Mutating a helical minibinder against GreA

The binder covered a helical surface of the bacterial transcription elongation factor GreA. The surface was rich in glutamates, with a tyrosine and a leucine offering nonpolar footing at one end, and a phenylalanine and more leucines at the other.

Target sequence: MGHMSEEKEYLSKEKFEELTKELDYLKSVRRKEIAEQLEFAKGLGDLSENAEYHEARQNQAETEERIAKLEQMIKNVVITEKHKGGSVGIGSTVVIVKGGEKSERHYQIVGSEETNTKESKISNKSPLGEAIMGKKKGDKISYETPAGAVEAKIVNVE

Starting binder, 84 residues: SNMEDEIRDVIDEIRRVINVIDQFIQYMRRRRREIRRRRGRRDAYDEYYERALRRFDIKIFANMIRILIRLIIELIELIRAARN

Modelled complex:
Amino acid sequence: MGHMSEEKEYLSKEKFEELTKELDYLKSVRRKEIAEQLEFAKGLGDLSENAEYHEARQNQAETEERIAKLEQMIKNVVITEKHKGGSVGIGSTVVIVKGGEKSERHYQIVGSEETNTKESKISNKSPLGEAIMGKKKGDKISYETPAGAVEAKIVNVE
Amino acid sequence: SNMEDEIRDVIDEIRRVINVIDQFIQYMRRRRREIRRRRGRRDAYDEYYERALRRFDIKIFANMIRILIRLIIELIELIRAARN
């Protein structure tokens, strides 16, 4: 169970650019704005009930948490491109057949922020998603479920 | 006297609060200029964070005004007491 590797974050180029711009804004603009809010709220200290100071501190914590999250996502990013080959990437629709079964199952691979089990959208970070990323039509995969390891074959990548 | 010291103290505090309010108005004017300079392209996060910032700034400003009004009322009461 010792998992030491960093988790990868799969993003489209467009989403990566958006998140990079948000990170730059938070570091170069928002931090300064919050620091100024803290200074003004502190300057009122004896004359206020400290509610504004407390709110500014909460805003600071939320901003620093978002910055840390974005920095981690960007550090571990793998930019997915629309592929011309048959390999599985973010946005791909994959058809698999589990070992011992004849029925086909269709899944769309999405980032963890876009999962929707009703629409058969699975995370690239789920056991199944991890097993199929980068694979091609005809590849065999194995992934863990609560009932044990499951073997499956990729029959199509769209 | 004790009453004169109290009046002087309140006047000094009013001056301090007025100076803080003036600095805050200058900060808000600078902030508005900075926002206008960034208008070449706006993403959803720009509008979200700018609205949150304005709501917070309005709260601080309203509180500064409330404090000033309280101090002015206190000063008036002290002056009335001093005049008999």

All structures and binding effects here were computed, and would need confirming by experiment.

The binder's second helix ran along the site, with Y45 and Y49 near target Y25, L53 and F56 in the polar middle, and M64 and I67 on target L44. Its first helix laid F24 and Y27 against target F40. Each round mutated the current lead, the best design up to that point.

Round 1 made E13P and F24I, which, per the model, probably impaired recognition of the target severely. In the first helix, E13 had rested on target L47 and F24 on target F40, but the mutant could not be placed reliably. Proline may have disturbed the helix, or isoleucine may have been a poor substitute for the aromatic ring; the pair could not separate these explanations.

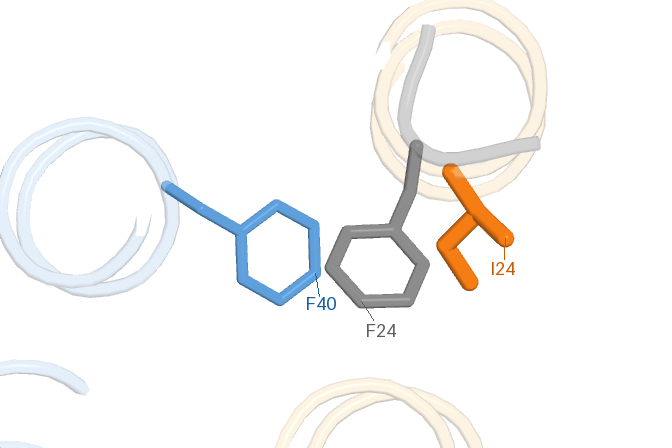
Binder F24I beside target F40, with the old side chain gray, the new one orange and the target's residues blue. Each close-up shows one of several predicted models, with close polar atoms joined by dashes; a bond that most other predictions lack is treated as absent in the text.

Round 2 put Y45N in the second helix, likely giving a poorer binder than the current lead. The tyrosine had lain against target K21, E22 and Y25 and hydrogen-bonded to the backbone of that lysine. No dependable arrangement emerged with asparagine, which is small and polar and presumably covered this patch poorly.

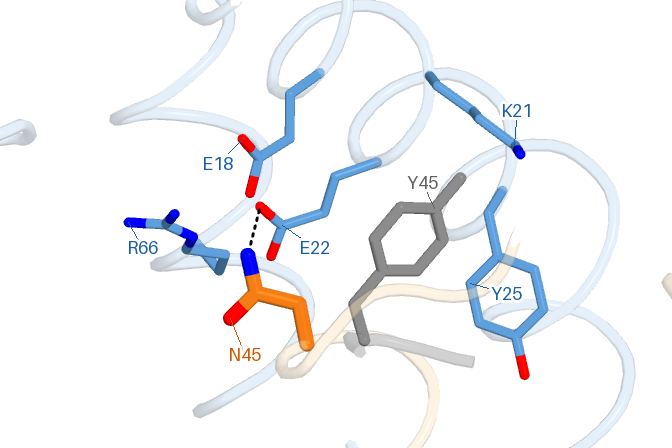
Binder Y45N among target E18, K21, E22, Y25 and R66.

Round 3, Y49F, was flagged for a large predicted loss of affinity. This second-helix tyrosine had nestled against target Y25, L26 and R30 while hydrogen-bonding to target E22. Phenylalanine lacks only the hydroxyl, yet the binding mode became uncertain, suggesting that the hydrogen bond helped locate this end of the binder.

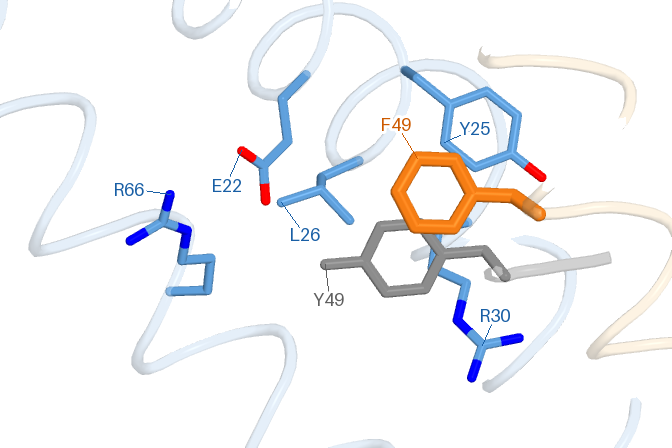
Binder Y49F with target E22, Y25, L26, R30 and R66.

Round 4 combined E34D, E50M and D57A, rendering the modelled binder less sticky toward the target. First-helix E34 had held no lasting contact, while second-helix E50 and D57 had only grazed target Y25 and Q37, respectively. The mutant found no convincing placement, a result those faint contacts did not explain.

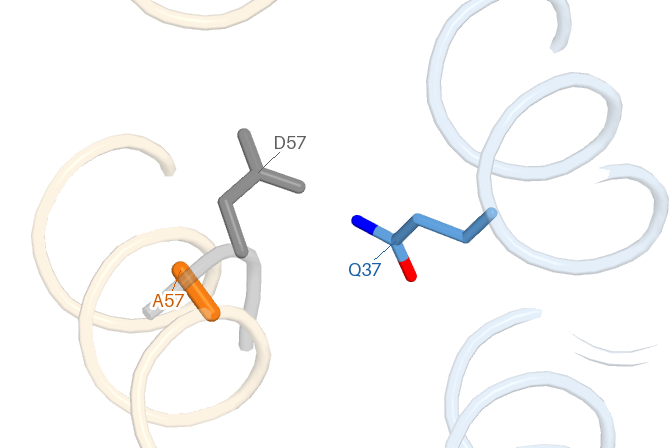
Binder D57A next to target Q37.

With I60V in round 5, the complex was predicted to hold together about as before. Valine, one carbon smaller, still reached target E52 from the second helix, although binder Y49 lost touch with target R30 and binder L53 with target Q37. The similar branched, nonpolar shape apparently sufficed. The starting design remained the current lead.

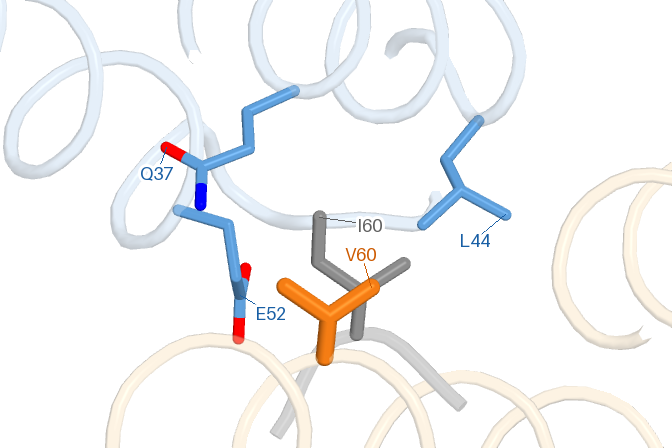
Binder I60V with target Q37, L44 and E52.

In round 6, N63T helped predicted binding. The asparagine had simply leaned on target E52 from the second helix. Threonine kept that contact, added a hydrogen bond to the same glutamate and touched target L44. Having both a hydroxyl and a methyl plausibly suited this border between charged and greasy surface. The mutant became the current lead.

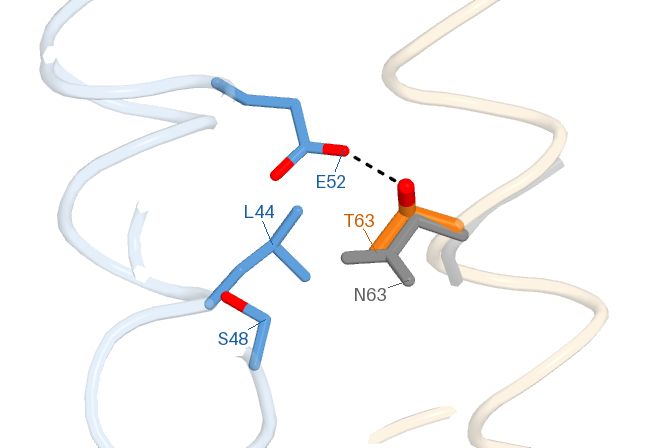
Binder N63T with target L44, S48 and E52.

Round 7 brought V20L, R31K and Y45V, which by the model's estimate probably enhanced recognition of the target. In the first helix, V20 had scarcely reached target F40, whereas the longer leucine settled on target G43 and L44. Binder K31 stayed against target E33 but lacked the arginine's salt bridges to target E33 and E36, and V45 kept only the contact with target E22. Leucine was the likeliest source of the gain, though it was never tested alone, and position 45 evidently could do without a ring in this setting. All three were carried forward.

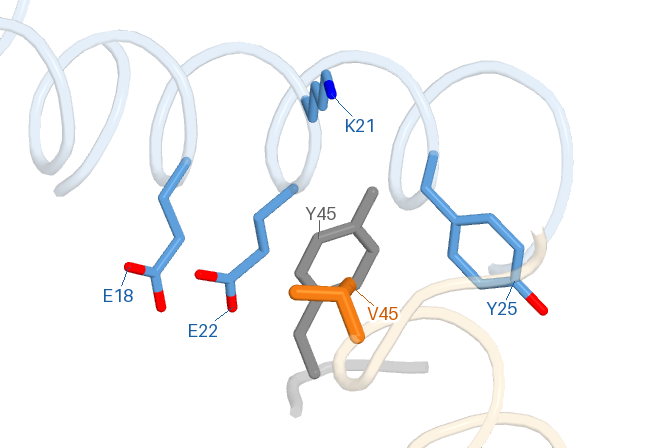
Binder Y45V with target E18, K21, E22 and Y25.

Round 8 introduced R30N and R70F: likely a poorer binder than the current lead. Binder R30, in the first helix, gave up its salt bridge to target E36. In the second helix, position 70 traded a hydrogen bond to the backbone of target L47 for packing against that residue. Either lost polar contact could have accounted for the decline.

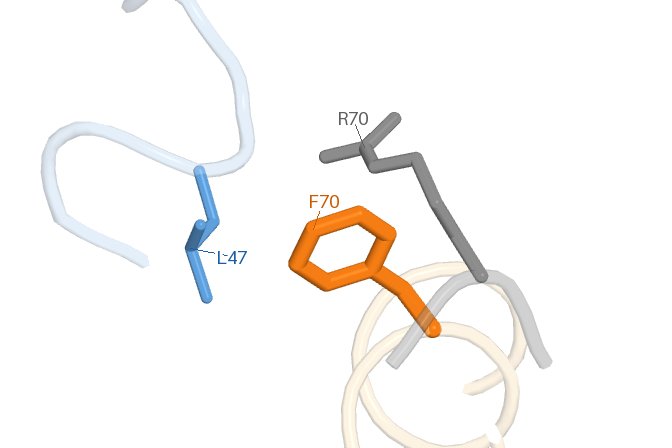
Binder R70F beside target L47.

Round 9, with Y27W, F56E and R70M, was flagged for a predicted drop in affinity. Tryptophan kept the contacts with target E36 and F40 and added Q37. Binder F56 had been bedded among target Q37, E52, E55 and A56; glutamate instead paired with target R30 and hydrogen-bonded to target Q37 and N59. M70 let go of target L47, and binder R30 lost its salt bridge. The new polar links seemingly could not repay the loss of the ring and those arginine contacts.

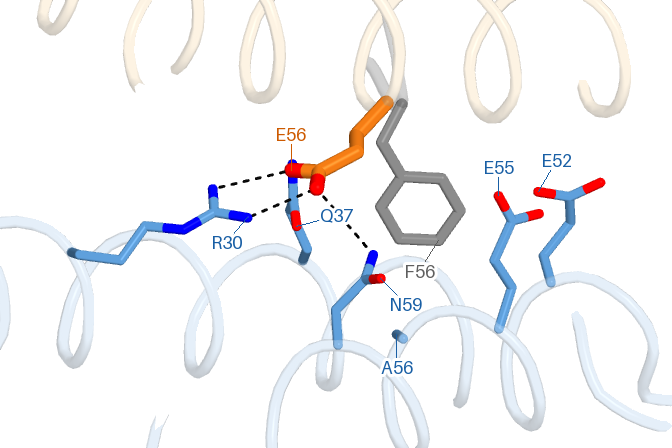
Binder F56E amid target R30, Q37, E52, E55, A56 and N59.

In round 10, R38F, L53I and K59W made the binder far less sticky in the calculation. First-helix R38 and second-helix K59 had formed salt bridges with target E33 and E55, and their aromatic replacements offered only packing. I53 left target Q37 for target R30, I34 and N59 while keeping E33, and binder Y49 came away from target E22 and Y25. New nonpolar contact was apparently a poor exchange for matched charges and a seated tyrosine.

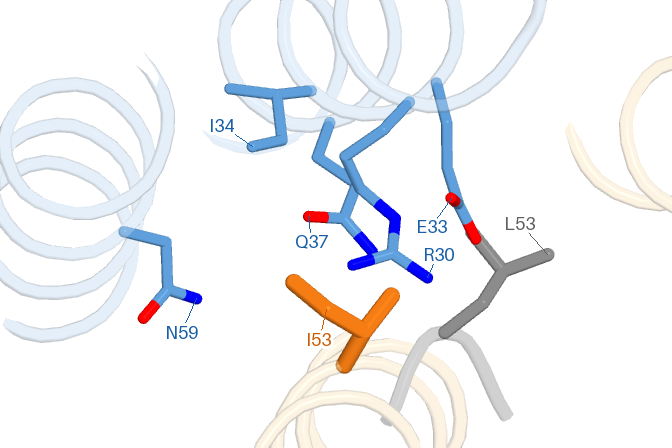
Binder L53I with target R30, E33, I34, Q37 and N59.

Owing to R30Q, L53M and K59M in round 11, the predicted complex weakened sharply. Binder Q30 made no persistent contact, M53 touched target E33 but no longer Q37, and M59 lay against target E52 and E55. The neutral residues at 30 and 59 could not form the salt bridges to target E36 and E55, a probable cost on so acidic a surface.

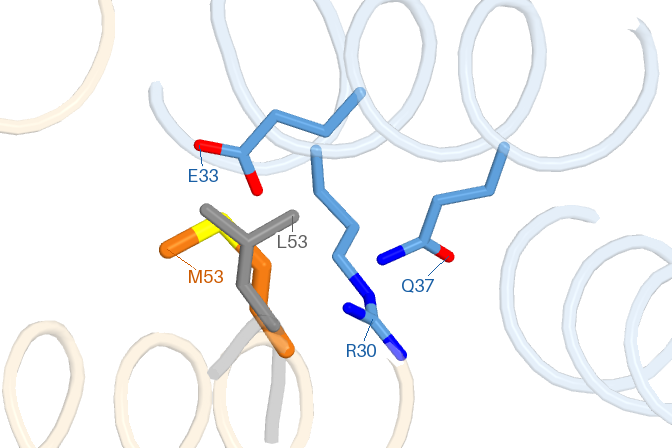
Binder L53M with target R30, E33 and Q37.

Round 12 tried R16D, R30F and K59N, which greatly hindered computed binding. First-helix R16 had hydrogen-bonded to the backbone of target G43, and the other two had paired with target E36 and E55. The mutant's position was too uncertain to read contacts from, but removing three positive charges and adding a negative one plausibly made the target's glutamates repel it.

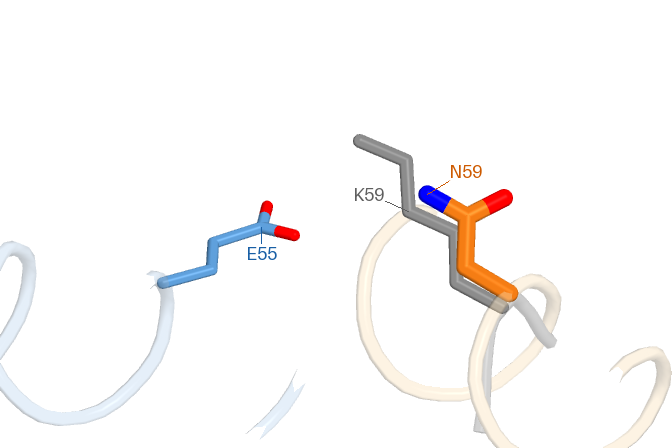
Binder K59N opposite target E55.

Round 13 made V45T, L53M and K59P, and per the model these probably impaired recognition badly. Position 45 shifted from target E22 to Y25, while M53 and P59 both disengaged. Binder Y49 lost target E22 and L26, with binder Y48 taking over the hydrogen bond to the glutamate. A proline within the second helix could have caused such slippage, although its effect was not isolated.

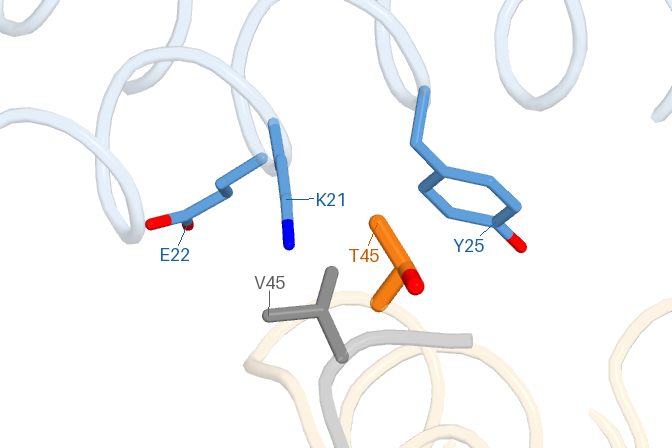
Binder V45T with target K21, E22 and Y25.

Round 14 placed A52D and L53S in the second helix: likely a better binder than the current lead, which still dated from round 7. Alanine had only brushed target R30, and aspartate formed a salt bridge with it. Serine replaced leucine's packing on target E33 and Q37 with hydrogen bonds to both, keeping the backbone hydrogen bond to that glutamine. Both side chains appeared to suit this polar stretch, so neither could take sole credit, and both were kept.

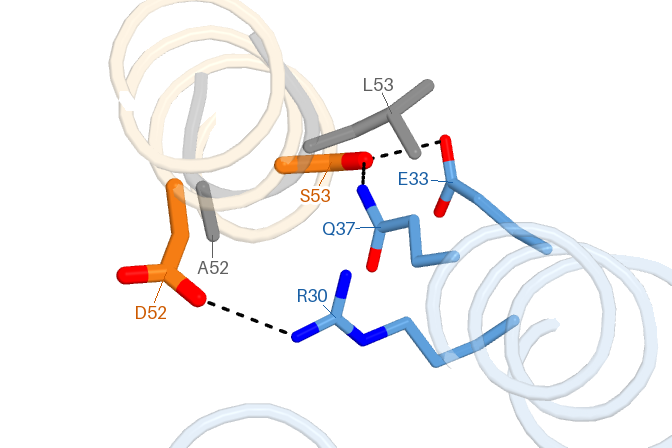
Binder L53S and A52D with target R30, E33 and Q37.

Round 15, I60N, was flagged for a steep fall in predicted affinity. Isoleucine had spanned target Q37 and E52, whereas asparagine touched only the latter. Binder S53 also lost its backbone hydrogen bond to target Q37, and T63 its contact with target L44. Since valine had been tolerated earlier, nonpolar character seemed to matter more here than exact size.

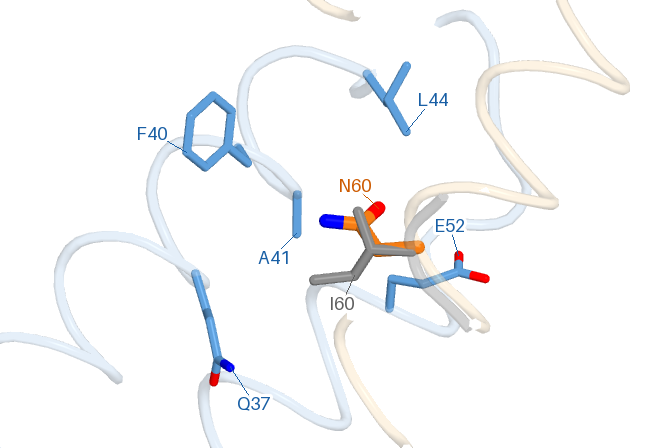
Binder I60N among target Q37, F40, A41, L44 and E52.

In round 16, M3I, A44G and E77R left the modelled binder about as sticky as before. Position 3 in the first helix and positions 44 and 77 in the second had no sustained contact with the target before or after, which fitted the outcome. The mutations were not kept.

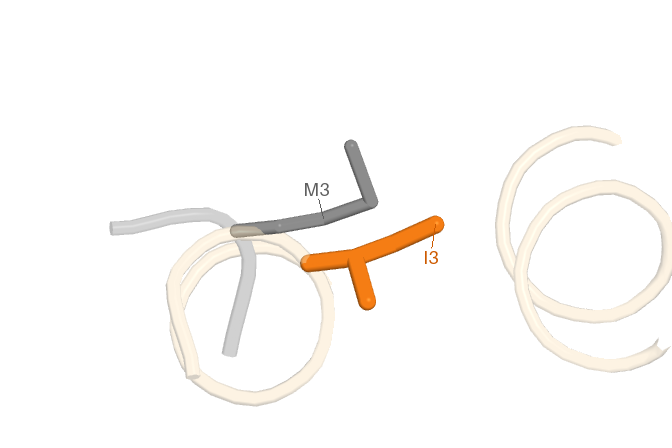
Binder M3I, with no target residue near enough to draw.

Owing to S53T, K59D and I60F in round 17, the complex was expected to weaken greatly. The binder adopted a different pose, with T53 on target H54, F60 on target R57, Q60 and A61, and D59 without a steady partner. Gone were the serine's hydrogen bonds to target E33 and Q37 and the lysine's salt bridge. An aspartate facing target E55, or a bulky ring in isoleucine's place, may have disfavored the original fit.

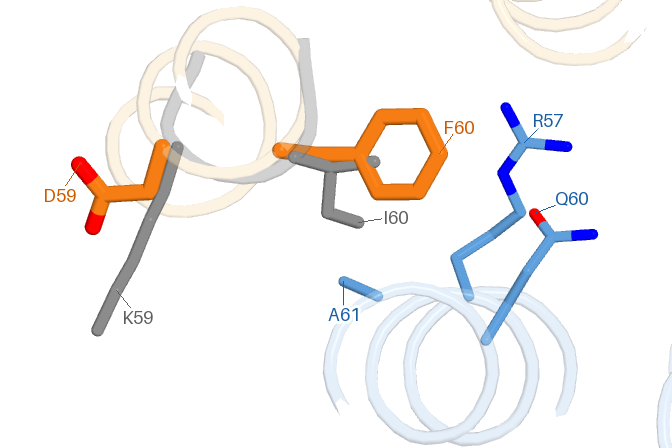
Binder I60F and K59D with target R57, Q60 and A61, the old binder overlaid on the new pose.

The best design overall came from round 14. It carried V20L, R31K, Y45V, A52D, L53S and N63T, and was predicted to bind far better than the start, with a confidently modelled interface.

Final binder: SNMEDEIRDVIDEIRRVINLIDQFIQYMRRKRREIRRRRGRRDAVDEYYERDSRRFDIKIFATMIRILIRLIIELIELIRAARN

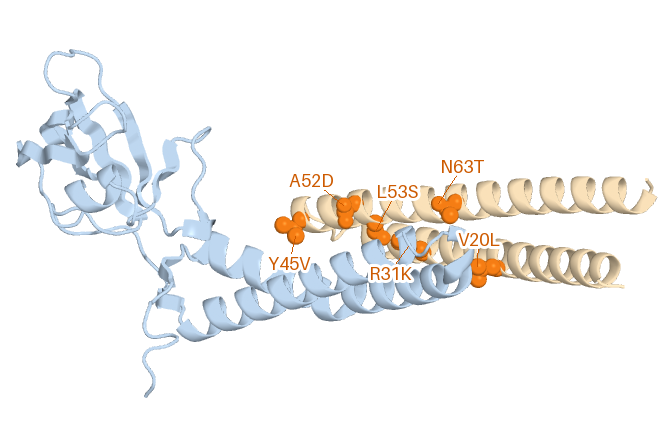
The whole final complex, with the target pale blue, the binder pale orange and side chains that differ from the start as orange spheres.

For this surface, the predictions favored a binder whose chemistry changed along its length. At one end they wanted tyrosine at binder position 49, with its ring on target Y25 and L26 and its hydroxyl available to target E22. Nearby position 45 accepted valine in a combination, but not asparagine alone. In the middle they favored D52 and S53 together, facing target R30, E33 and Q37, followed by a modest aliphatic residue at 60 and probably the ring of F56. Around target F40, L44 and L47, the favored design supplied nonpolar cover from binder L20, F24, Y27, M64 and I67, with T63 linking that patch to target E52.

The predictions also favored keeping binder R30 and K59 positive, opposite target E36 and E55. Every design that replaced either fared worse, though always with other mutations present. The clearest things to avoid were removing the hydroxyl at 49 and putting a polar amide at 60; on less direct evidence, so were prolines within the helices and trading salt bridges for nonpolar bulk.